Q: The target is a bacterial Arc-like DNA binding domain-containing protein: MAKKESSTKSFVLRVDAETMDAIEKWAADEFRSTNGQLQWIIAEALKKSGRIKKSRNPKPEQEEEEENT

The starting antibody Fv, numbered sequentially along each chain, is: VH: QVQLVQSGAEVKKPGSSVKVSCKASGGTFKFYPVSWVRQAPGQGLEYLGYIEFQEDKANYNEKFKGRVTITADKSTSTAYMELSSLRSEDTAVYYCARDQLPSPLSPESSFVWGQGTMVTVSS VL: DVVMTQSPLSLPVTLGQPASISCRSSQSLDPEDAYRTLNWFQQRPGQSPRRLIYKLSNRDSGVPDRFSGSGSGTDFTLKISRVEAEDVGVYYCMQSLNRQWTFGQGTKLEIK

The two are predicted to dock like this:
């Protein structure tokens, strides 16, 4: 059975130290890693802006990983 | 409207292990850590640790490190807590909980507890 | 580790009267706004706990305005302005500093 692990992309974000410190403190308060906190922020912003594709029926929160783009 | 549904009660012998499940339904679970708390009969609440689903990374109360293992299955939105080397003083109700603090990005607050899983350790 | 100590441990109250529950932390929660990690929970008989207050003084969704939280430094208070019959249960303070939850030992509120 083939794995679909290569469905992620990465980017290097450079921000002011004060901004990063604020994000790291926010992550600690929310019991997330810094990476997890940034993913949450981005996901919420995309959802609120209407830029996320409509999700399928009520399934577990995780979306199926897609290789087609 | 997230609900956390836990596995059923267990009776265990000293020295064995127990694994309790906590399944999320109705809403997003992916970005919200799941914490585990226990309550011995007539006693207060005691924290065990949490897991962050996206990074598959757990953190533990130092008191229980080495005996507790917290894991997650993203495909089923289920968290697990396994406690090993059980003793009679591990008899308790075990809860999972998920905290969603309000923010400008997500103004609704939500703190959801599972229904609890009674684990009885007896000879 | 931060230790949270509640008083009183048992609190009999007359219906309609105010109630006050104290919680003390073993270290100040003023530095770096650590007071924002302070929560209060209610556990009614036979039920899972539920959150009443988060970030020191903010009521959770659906919590009546007769509940309020306050405090600073090491001393924190949950107040109920007028106790109602459904308020019977055990109340816990909790702080979440350093990715750990630490609960007080609980205060049992009873109608006398």
């Amino acid at each position: 059975m083939a794995k679909k692990e290569s469905s992620t992309k990465s980017f290097v974000l450079r921000v002011d130290a004060e901004t990063m410190d604020a994000i790291e403190k926010w992550a600690a308060d929310e019991f997330r890693s810094t990476n997890g906190q940034l993913q949450w922020i981005i996901a919420e912003a995309l959802k609120k802006s209407g830029r996320i594709k409509k999700s399928r029926n009520p399934k577990p929160e995780q979306e199926e990983e897609e290789e087609n783009t | 409207q997230v609900q956390l549904v836990q596995s059923g009660a267990e009776v265990k012998k000293p020295g064995s292990s127990v694994k309790v499940s906590c399944k999320a339904s109705g809403g997003t679970f992916k970005f919200y850590p799941v914490s585990w708390v226990r309550q011995a009969p007539g006693q207060g609440l005691e924290y065990l640790g949490y897991i962050e689903f996206q990074e598959d990374k757990a953190n533990y109360n130092e008191k229980f490190k080495g005996r507790v293992t917290i894991t997650a299955d993203k495909s089923t939105s289920t968290a697990y807590m396994e406690l090993s080397s059980l003793r009679s003083e591990d008899t308790a109700v075990y809860y999972c909980a998920r905290d969603q603090l309000p923010s400008p990005l997500s103004p609704e607050s939500s703190f959801v507890w599972g229904q609890g899983t009674m684990v009885t350790v007896s000879s | 580790d931060v230790v949270m100590t509640q008083s009183p441990l048992s609190l009999p109250v007359t219906l309609g009267q105010p109630a006050s529950i104290s919680c003390r932390s073993s270290q100040s929660l003023d530095p770096e706004d650590a007071y924002r990690t302070l929560n209060w929970f209610q556990q009614r008989p036979g039920q899972s706990p539920r959150r009443l207050i988060y970030k020191l003084s903010n009521r959770d969704s659906g919590v009546p305005d007769r509940f309020s939280g306050s405090g600073s430094g090491t001393d924190f208070t949950l107040k109920i302005s007028r106790v109602e019959a459904e308020d019977v249960g055990v109340y816990y303070c909790m702080q979440s500093l350093n990715r750990q939850w630490t609960f007080g030992q609980g205060t049992k509120l009873e109608i006398k």

All structures and changes in binding here are predictions, not measurements.

What does VH E52S do in CDR-H2?

A: It scores below the starting design. VH E52 rests against target R32 and S33 and hydrogen-bonds to the side chain and backbone of S33. Serine may be too short to do the same, though the variant has no reliable bound structure to show it. The start remains the running best.

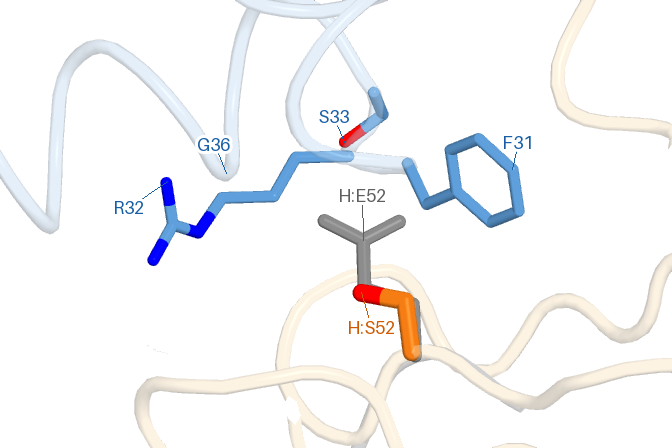
VH E52S is overlaid on the earlier pose, with the old side chain gray, the new one orange and target F31, R32, S33 and G36 blue. Only one of the repeated predictions is pictured each time, with dashes for its possible hydrogen bonds; the description keeps to bonds found in a majority of the models.

Q: What about VH Q54K, in the same loop?

A: Predicted binding is much weaker. The glutamine only grazes target G36 and Q39, and the lysine variant cannot be placed with confidence. A long, positively charged side chain may fit poorly beside this target helix.

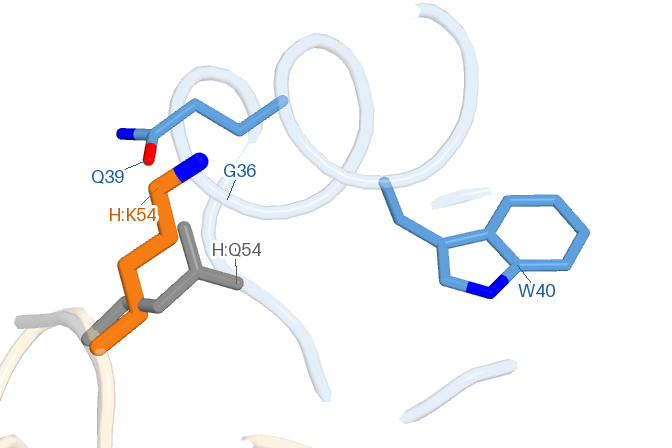
VH Q54K is overlaid on the earlier pose near target G36, Q39 and W40.

Q: And VH E52D?

A: It is a far poorer predicted binder than the start, with an uncertain pose. Aspartate keeps the charge but is one methylene shorter, which suggests that the acid needs glutamate's reach to hydrogen-bond with target S33.

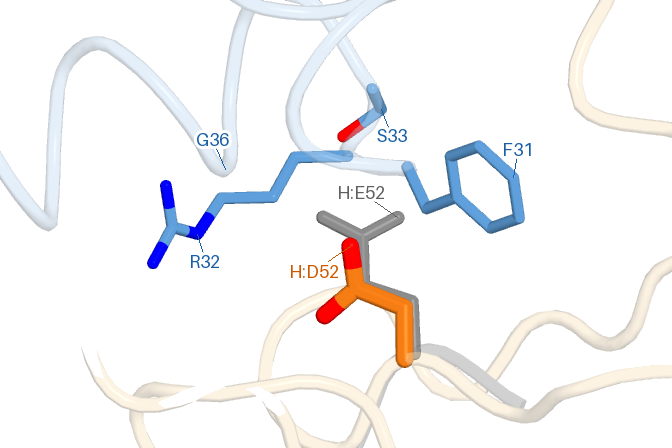
VH E52D is overlaid on the earlier pose beside target R32 and S33.

Q: How does VH Q54V fare?

A: The modelled interface improves, making this the running best. Valine packs against target G36, which glutamine hardly touches, and the pose shifts so that VH E55 also rests on target S33. Glycine leaves the helix backbone exposed, and a compact nonpolar side chain plausibly suits that surface.

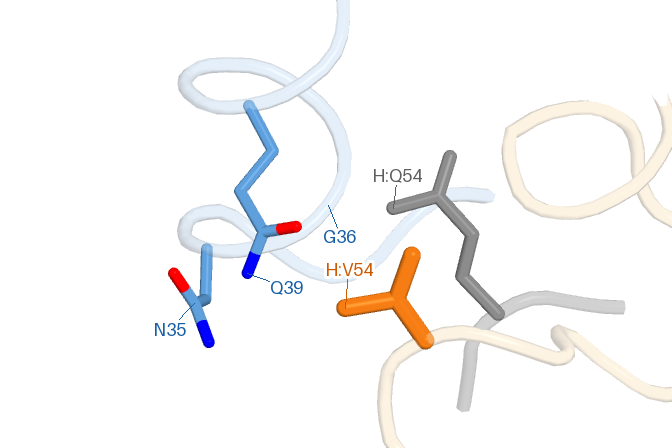
VH Q54V is shown with target N35, G36 and Q39.

Q: With that valine in place, what does VH F31N do in CDR-H1?

A: Predicted binding is greatly reduced. VH F31 lies against target Q39, W40 and A43, while its backbone hydrogen-bonds to target R32. No dependable pose emerges with asparagine, which is probably too small and polar to cover that patch.

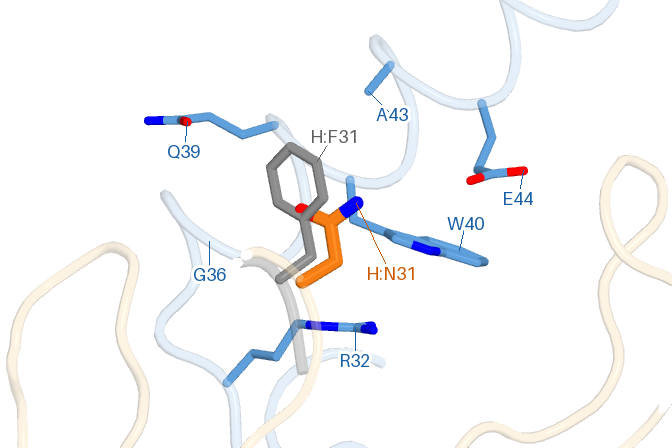
VH F31N is overlaid on the earlier pose near target R32, Q39, W40 and A43.

Q: What about VH G27Y, also in CDR-H1?

A: It scores about level with the running best and is not kept. Neither residue makes a lasting contact with the target. The pose shifts, however: VH Q100 gains a hydrogen bond to target R32, and VH Q100 and S106 settle against target W40. Meanwhile VH E52 loses its packing on target R32 and S33 and its bond to the S33 side chain. These gains and losses may cancel.

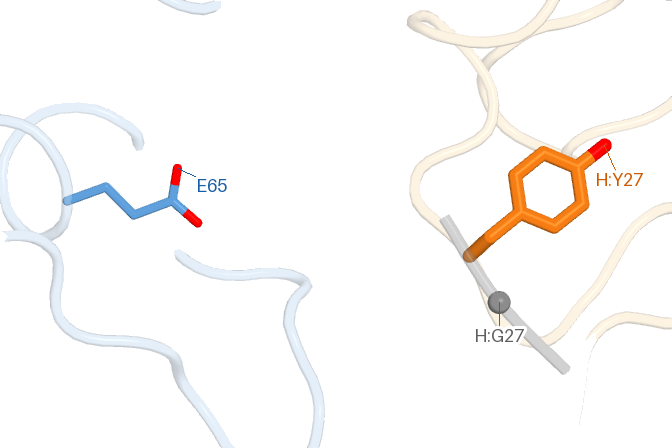
VH G27Y is shown with target E65.

Q: What happens with VL S96A in CDR-L3?

A: Predicted binding is essentially unchanged, so serine stays. Both residues sit against target F31, suggesting that the hydroxyl adds little to the contact with this aromatic ring.

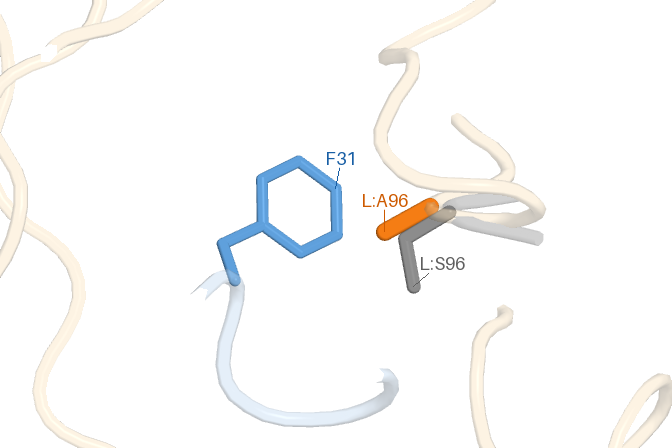
VL S96A is shown beside target F31.

Q: And VL D33N in CDR-L1?

A: It scores about the same and is not carried forward. The aspartate forms a salt bridge with target K25, whereas the neutral asparagine, in a shifted pose, holds no consistent contact. The bridge appears to contribute little, as is common when water competes for charged groups.

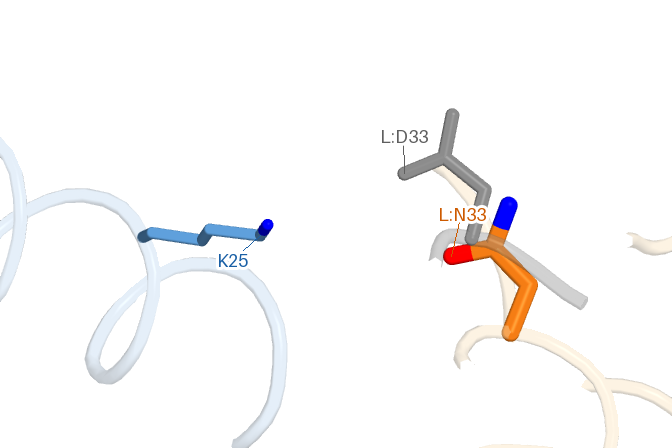
VL D33N is shown with target K25.

Q: How does VH F31T compare?

A: It scores far below the running best, and its placement is unreliable. Threonine is short, branched near the backbone and partly polar, so it probably cannot replace phenylalanine's packing on target Q39, W40 and A43.

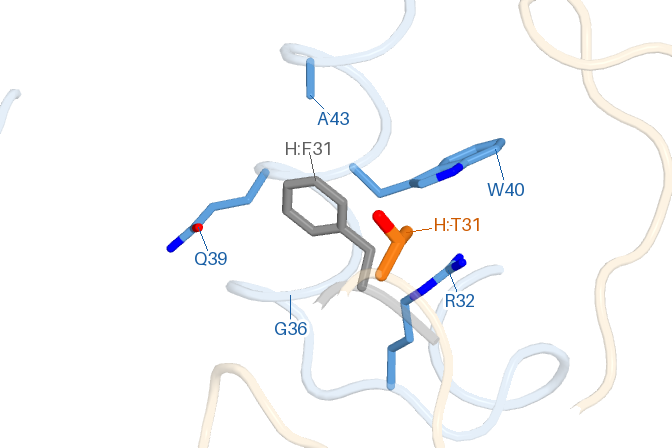
VH F31T is overlaid on the earlier pose near target R32, Q39, W40 and A43.

Q: What about VH F31L?

A: Predicted binding is stronger, and this variant becomes the running best, retaining VH V54. Leucine keeps the backbone hydrogen bond to target R32 and the packing on target Q39 and W40, but gives up target A43. In the shifted pose, VH Q100 hydrogen-bonds to target R32 and W40 and lies against the tryptophan, while the salt bridge from VL D33 to target K25 disappears. Leucine may supply enough nonpolar surface while letting CDR-H3 settle closer.

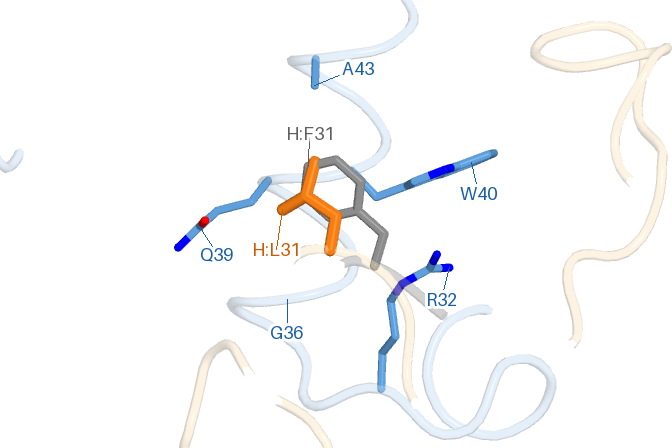
VH F31L is shown with target R32, Q39, W40 and A43.

Q: What does VH E52Q do on that background?

A: The modelled interface deteriorates sharply, leaving no trustworthy pose. Glutamine has about the same reach as glutamate, but it is neutral and replaces an acceptor oxygen with a donor group. The hydrogen bonds to target S33, next to the positive target R32, seem to depend on a carboxylate.

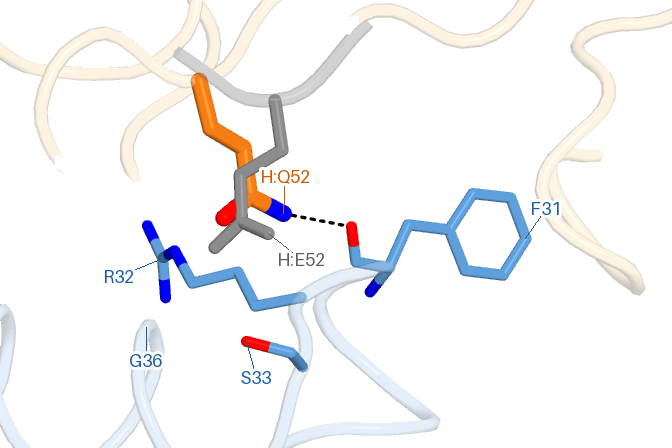
VH E52Q is shown with target F31, R32, S33 and G36.

Q: And VH L31M?

A: It is a poorer predicted binder, so leucine stays. Methionine keeps the same backbone bond to target R32 and packing on target Q39 and W40. However, the pose moves, and VH Q100 loses its contacts with target R32 and W40. The cost of the longer, more flexible side chain therefore seems to fall on another loop.

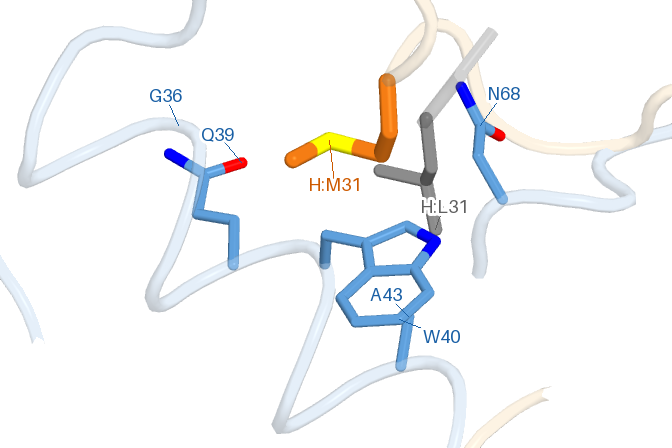
VH L31M is shown with target G36, Q39, W40 and A43.

Q: What happens next door, with VH Y32D?

A: Predicted binding is much weaker. The tyrosine both packs against target W40 and hydrogen-bonds to it, while the aspartate variant has no clear bound arrangement. Losing the ring and putting a charge beside a largely nonpolar tryptophan could both contribute.

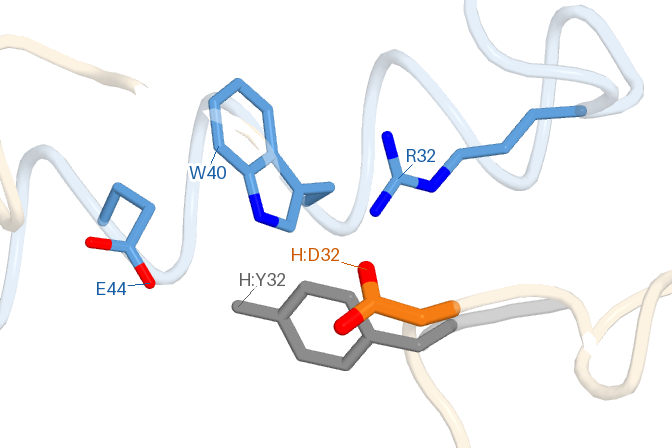
VH Y32D is overlaid on the earlier pose near target R32, W40 and E44.

Q: How does VH E52D fare now that VH L31 and V54 are present?

A: It again scores far below the running best, with no convincing pose. Glutamate still engages target R32 and S33 on this background, and the swaps nearby apparently do not make up for a shorter acid.

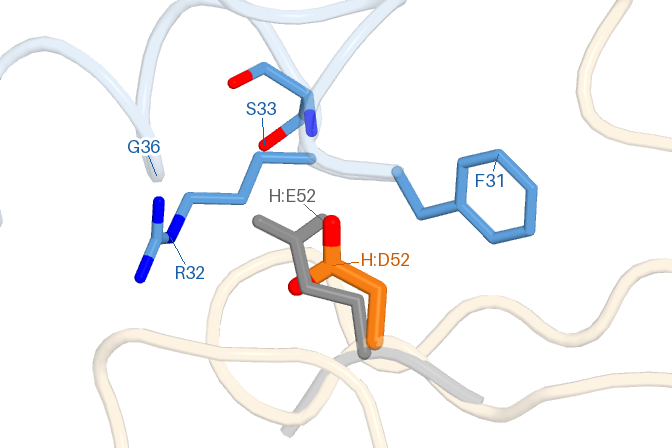
VH E52D is overlaid on the earlier pose with target F31, R32, S33 and G36.

Q: What about VH Q100V in CDR-H3?

A: Predicted binding is reduced. Glutamine hydrogen-bonds to target R32 and W40 and rests on the latter, whereas valine makes no persistent contact. Packing is also lost between VH L101 and target E30, and between VL R99 and target F31. The amide probably helps seat the surrounding interface in a way that a short nonpolar group cannot.

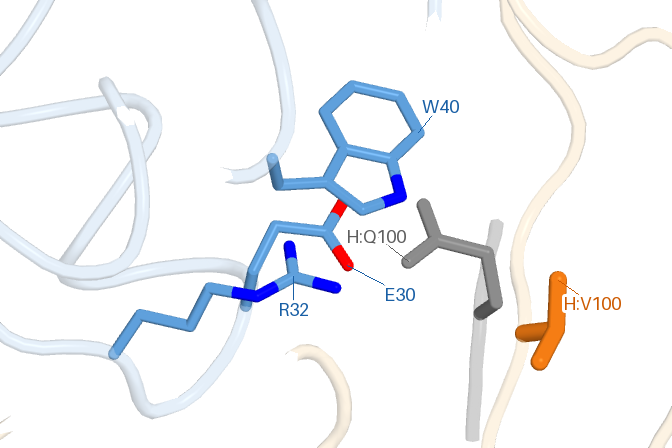
VH Q100V is shown with target E30, R32 and W40.

Q: And VH E52Y?

A: This is a much poorer predicted binder, and its position on the target is unresolved. A bulky, neutral ring is unlikely to reproduce glutamate's fit against target R32 or its hydrogen bonds to target S33.

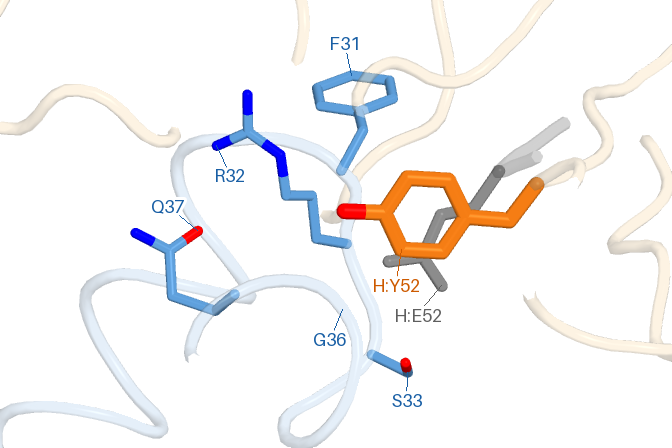
VH E52Y is overlaid on the earlier pose near target R32, S33, G36 and Q37.

Q: What does VH L101K do in CDR-H3?

A: Predicted binding is improved, and the swap joins the running best. Leucine simply packs against target E30. Lysine preserves that packing and adds a salt bridge to it, along with a hydrogen bond to the backbone of target D29. Its hydrocarbon stem and charged tip seem well matched to this acidic helix end. VH D99 also comes close to the like-charged target E30, but any repulsion appears to be outweighed.

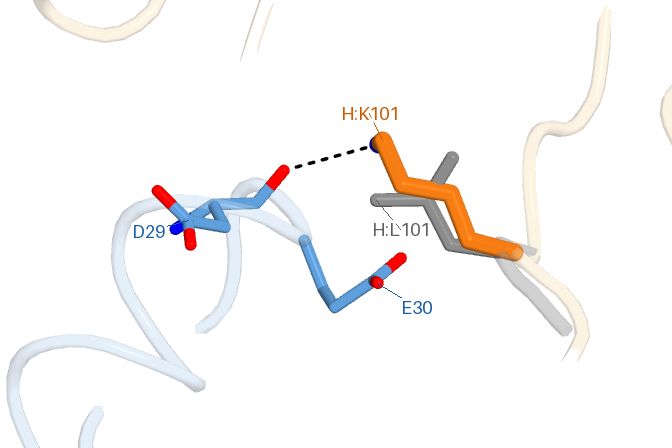
VH L101K is shown with target D29 and E30, with the old binder overlaid on the new pose.

Q: What about VL D30S in CDR-L1?

A: There is no appreciable change in predicted binding, and the swap is not kept. Neither aspartate nor serine engages the target consistently, which fits that result.

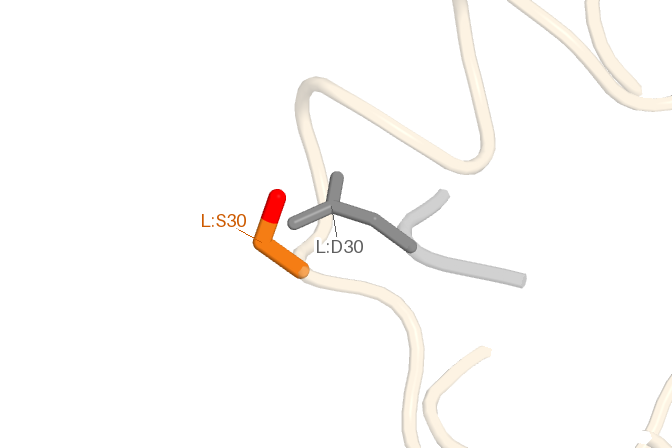
VL D30S is shown with no target residue near enough to draw.

Q: Which design is best overall?

A: The variant carrying VH F31L/Q54V/L101K scores far above the start, although its interface is predicted with only moderate confidence. Its sequence is: VH: QVQLVQSGAEVKKPGSSVKVSCKASGGTFKLYPVSWVRQAPGQGLEYLGYIEFVEDKANYNEKFKGRVTITADKSTSTAYMELSSLRSEDTAVYYCARDQKPSPLSPESSFVWGQGTMVTVSS VL: DVVMTQSPLSLPVTLGQPASISCRSSQSLDPEDAYRTLNWFQQRPGQSPRRLIYKLSNRDSGVPDRFSGSGSGTDFTLKISRVEAEDVGVYYCMQSLNRQWTFGQGTKLEIK

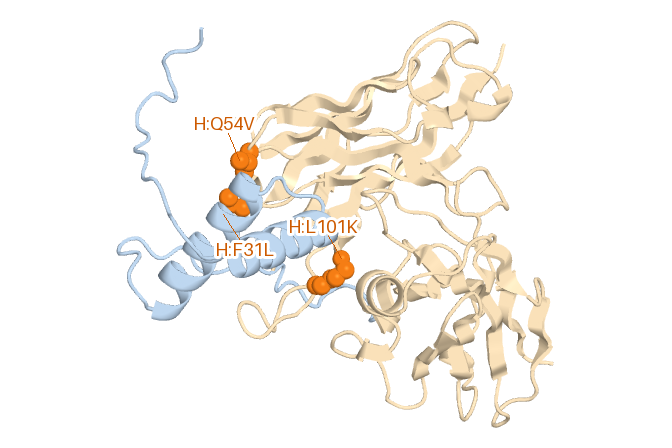
The final complex has the target in pale blue and the binder in pale orange, with side chains that differ from the start as orange spheres.

Q: What does this target want from a binder?

A: Around target Q39 and W40, the predictions favor a hydrophobic residue at VH 31, with leucine ahead of phenylalanine and methionine. They also favor VH Y32 and Q100, which combine packing with hydrogen bonds to target W40. At target R32 and S33, VH E52 beats every replacement tried, apparently through both length and charge. Compact VH V54 suits target G36, and positive VH K101 suits target D29 and E30.

Target F31 is surrounded by VH P33 and Y50 and VL S96, R99 and W101. Of these, only VL 96 is varied, and alanine serves about as well as serine.

The predictions argue against small polar residues at VH 31, aspartate at VH 32, lysine at VH 54 and valine at VH 100. The swaps at VH 27, VL 30 and VL 33 make little difference, even where a salt bridge is lost.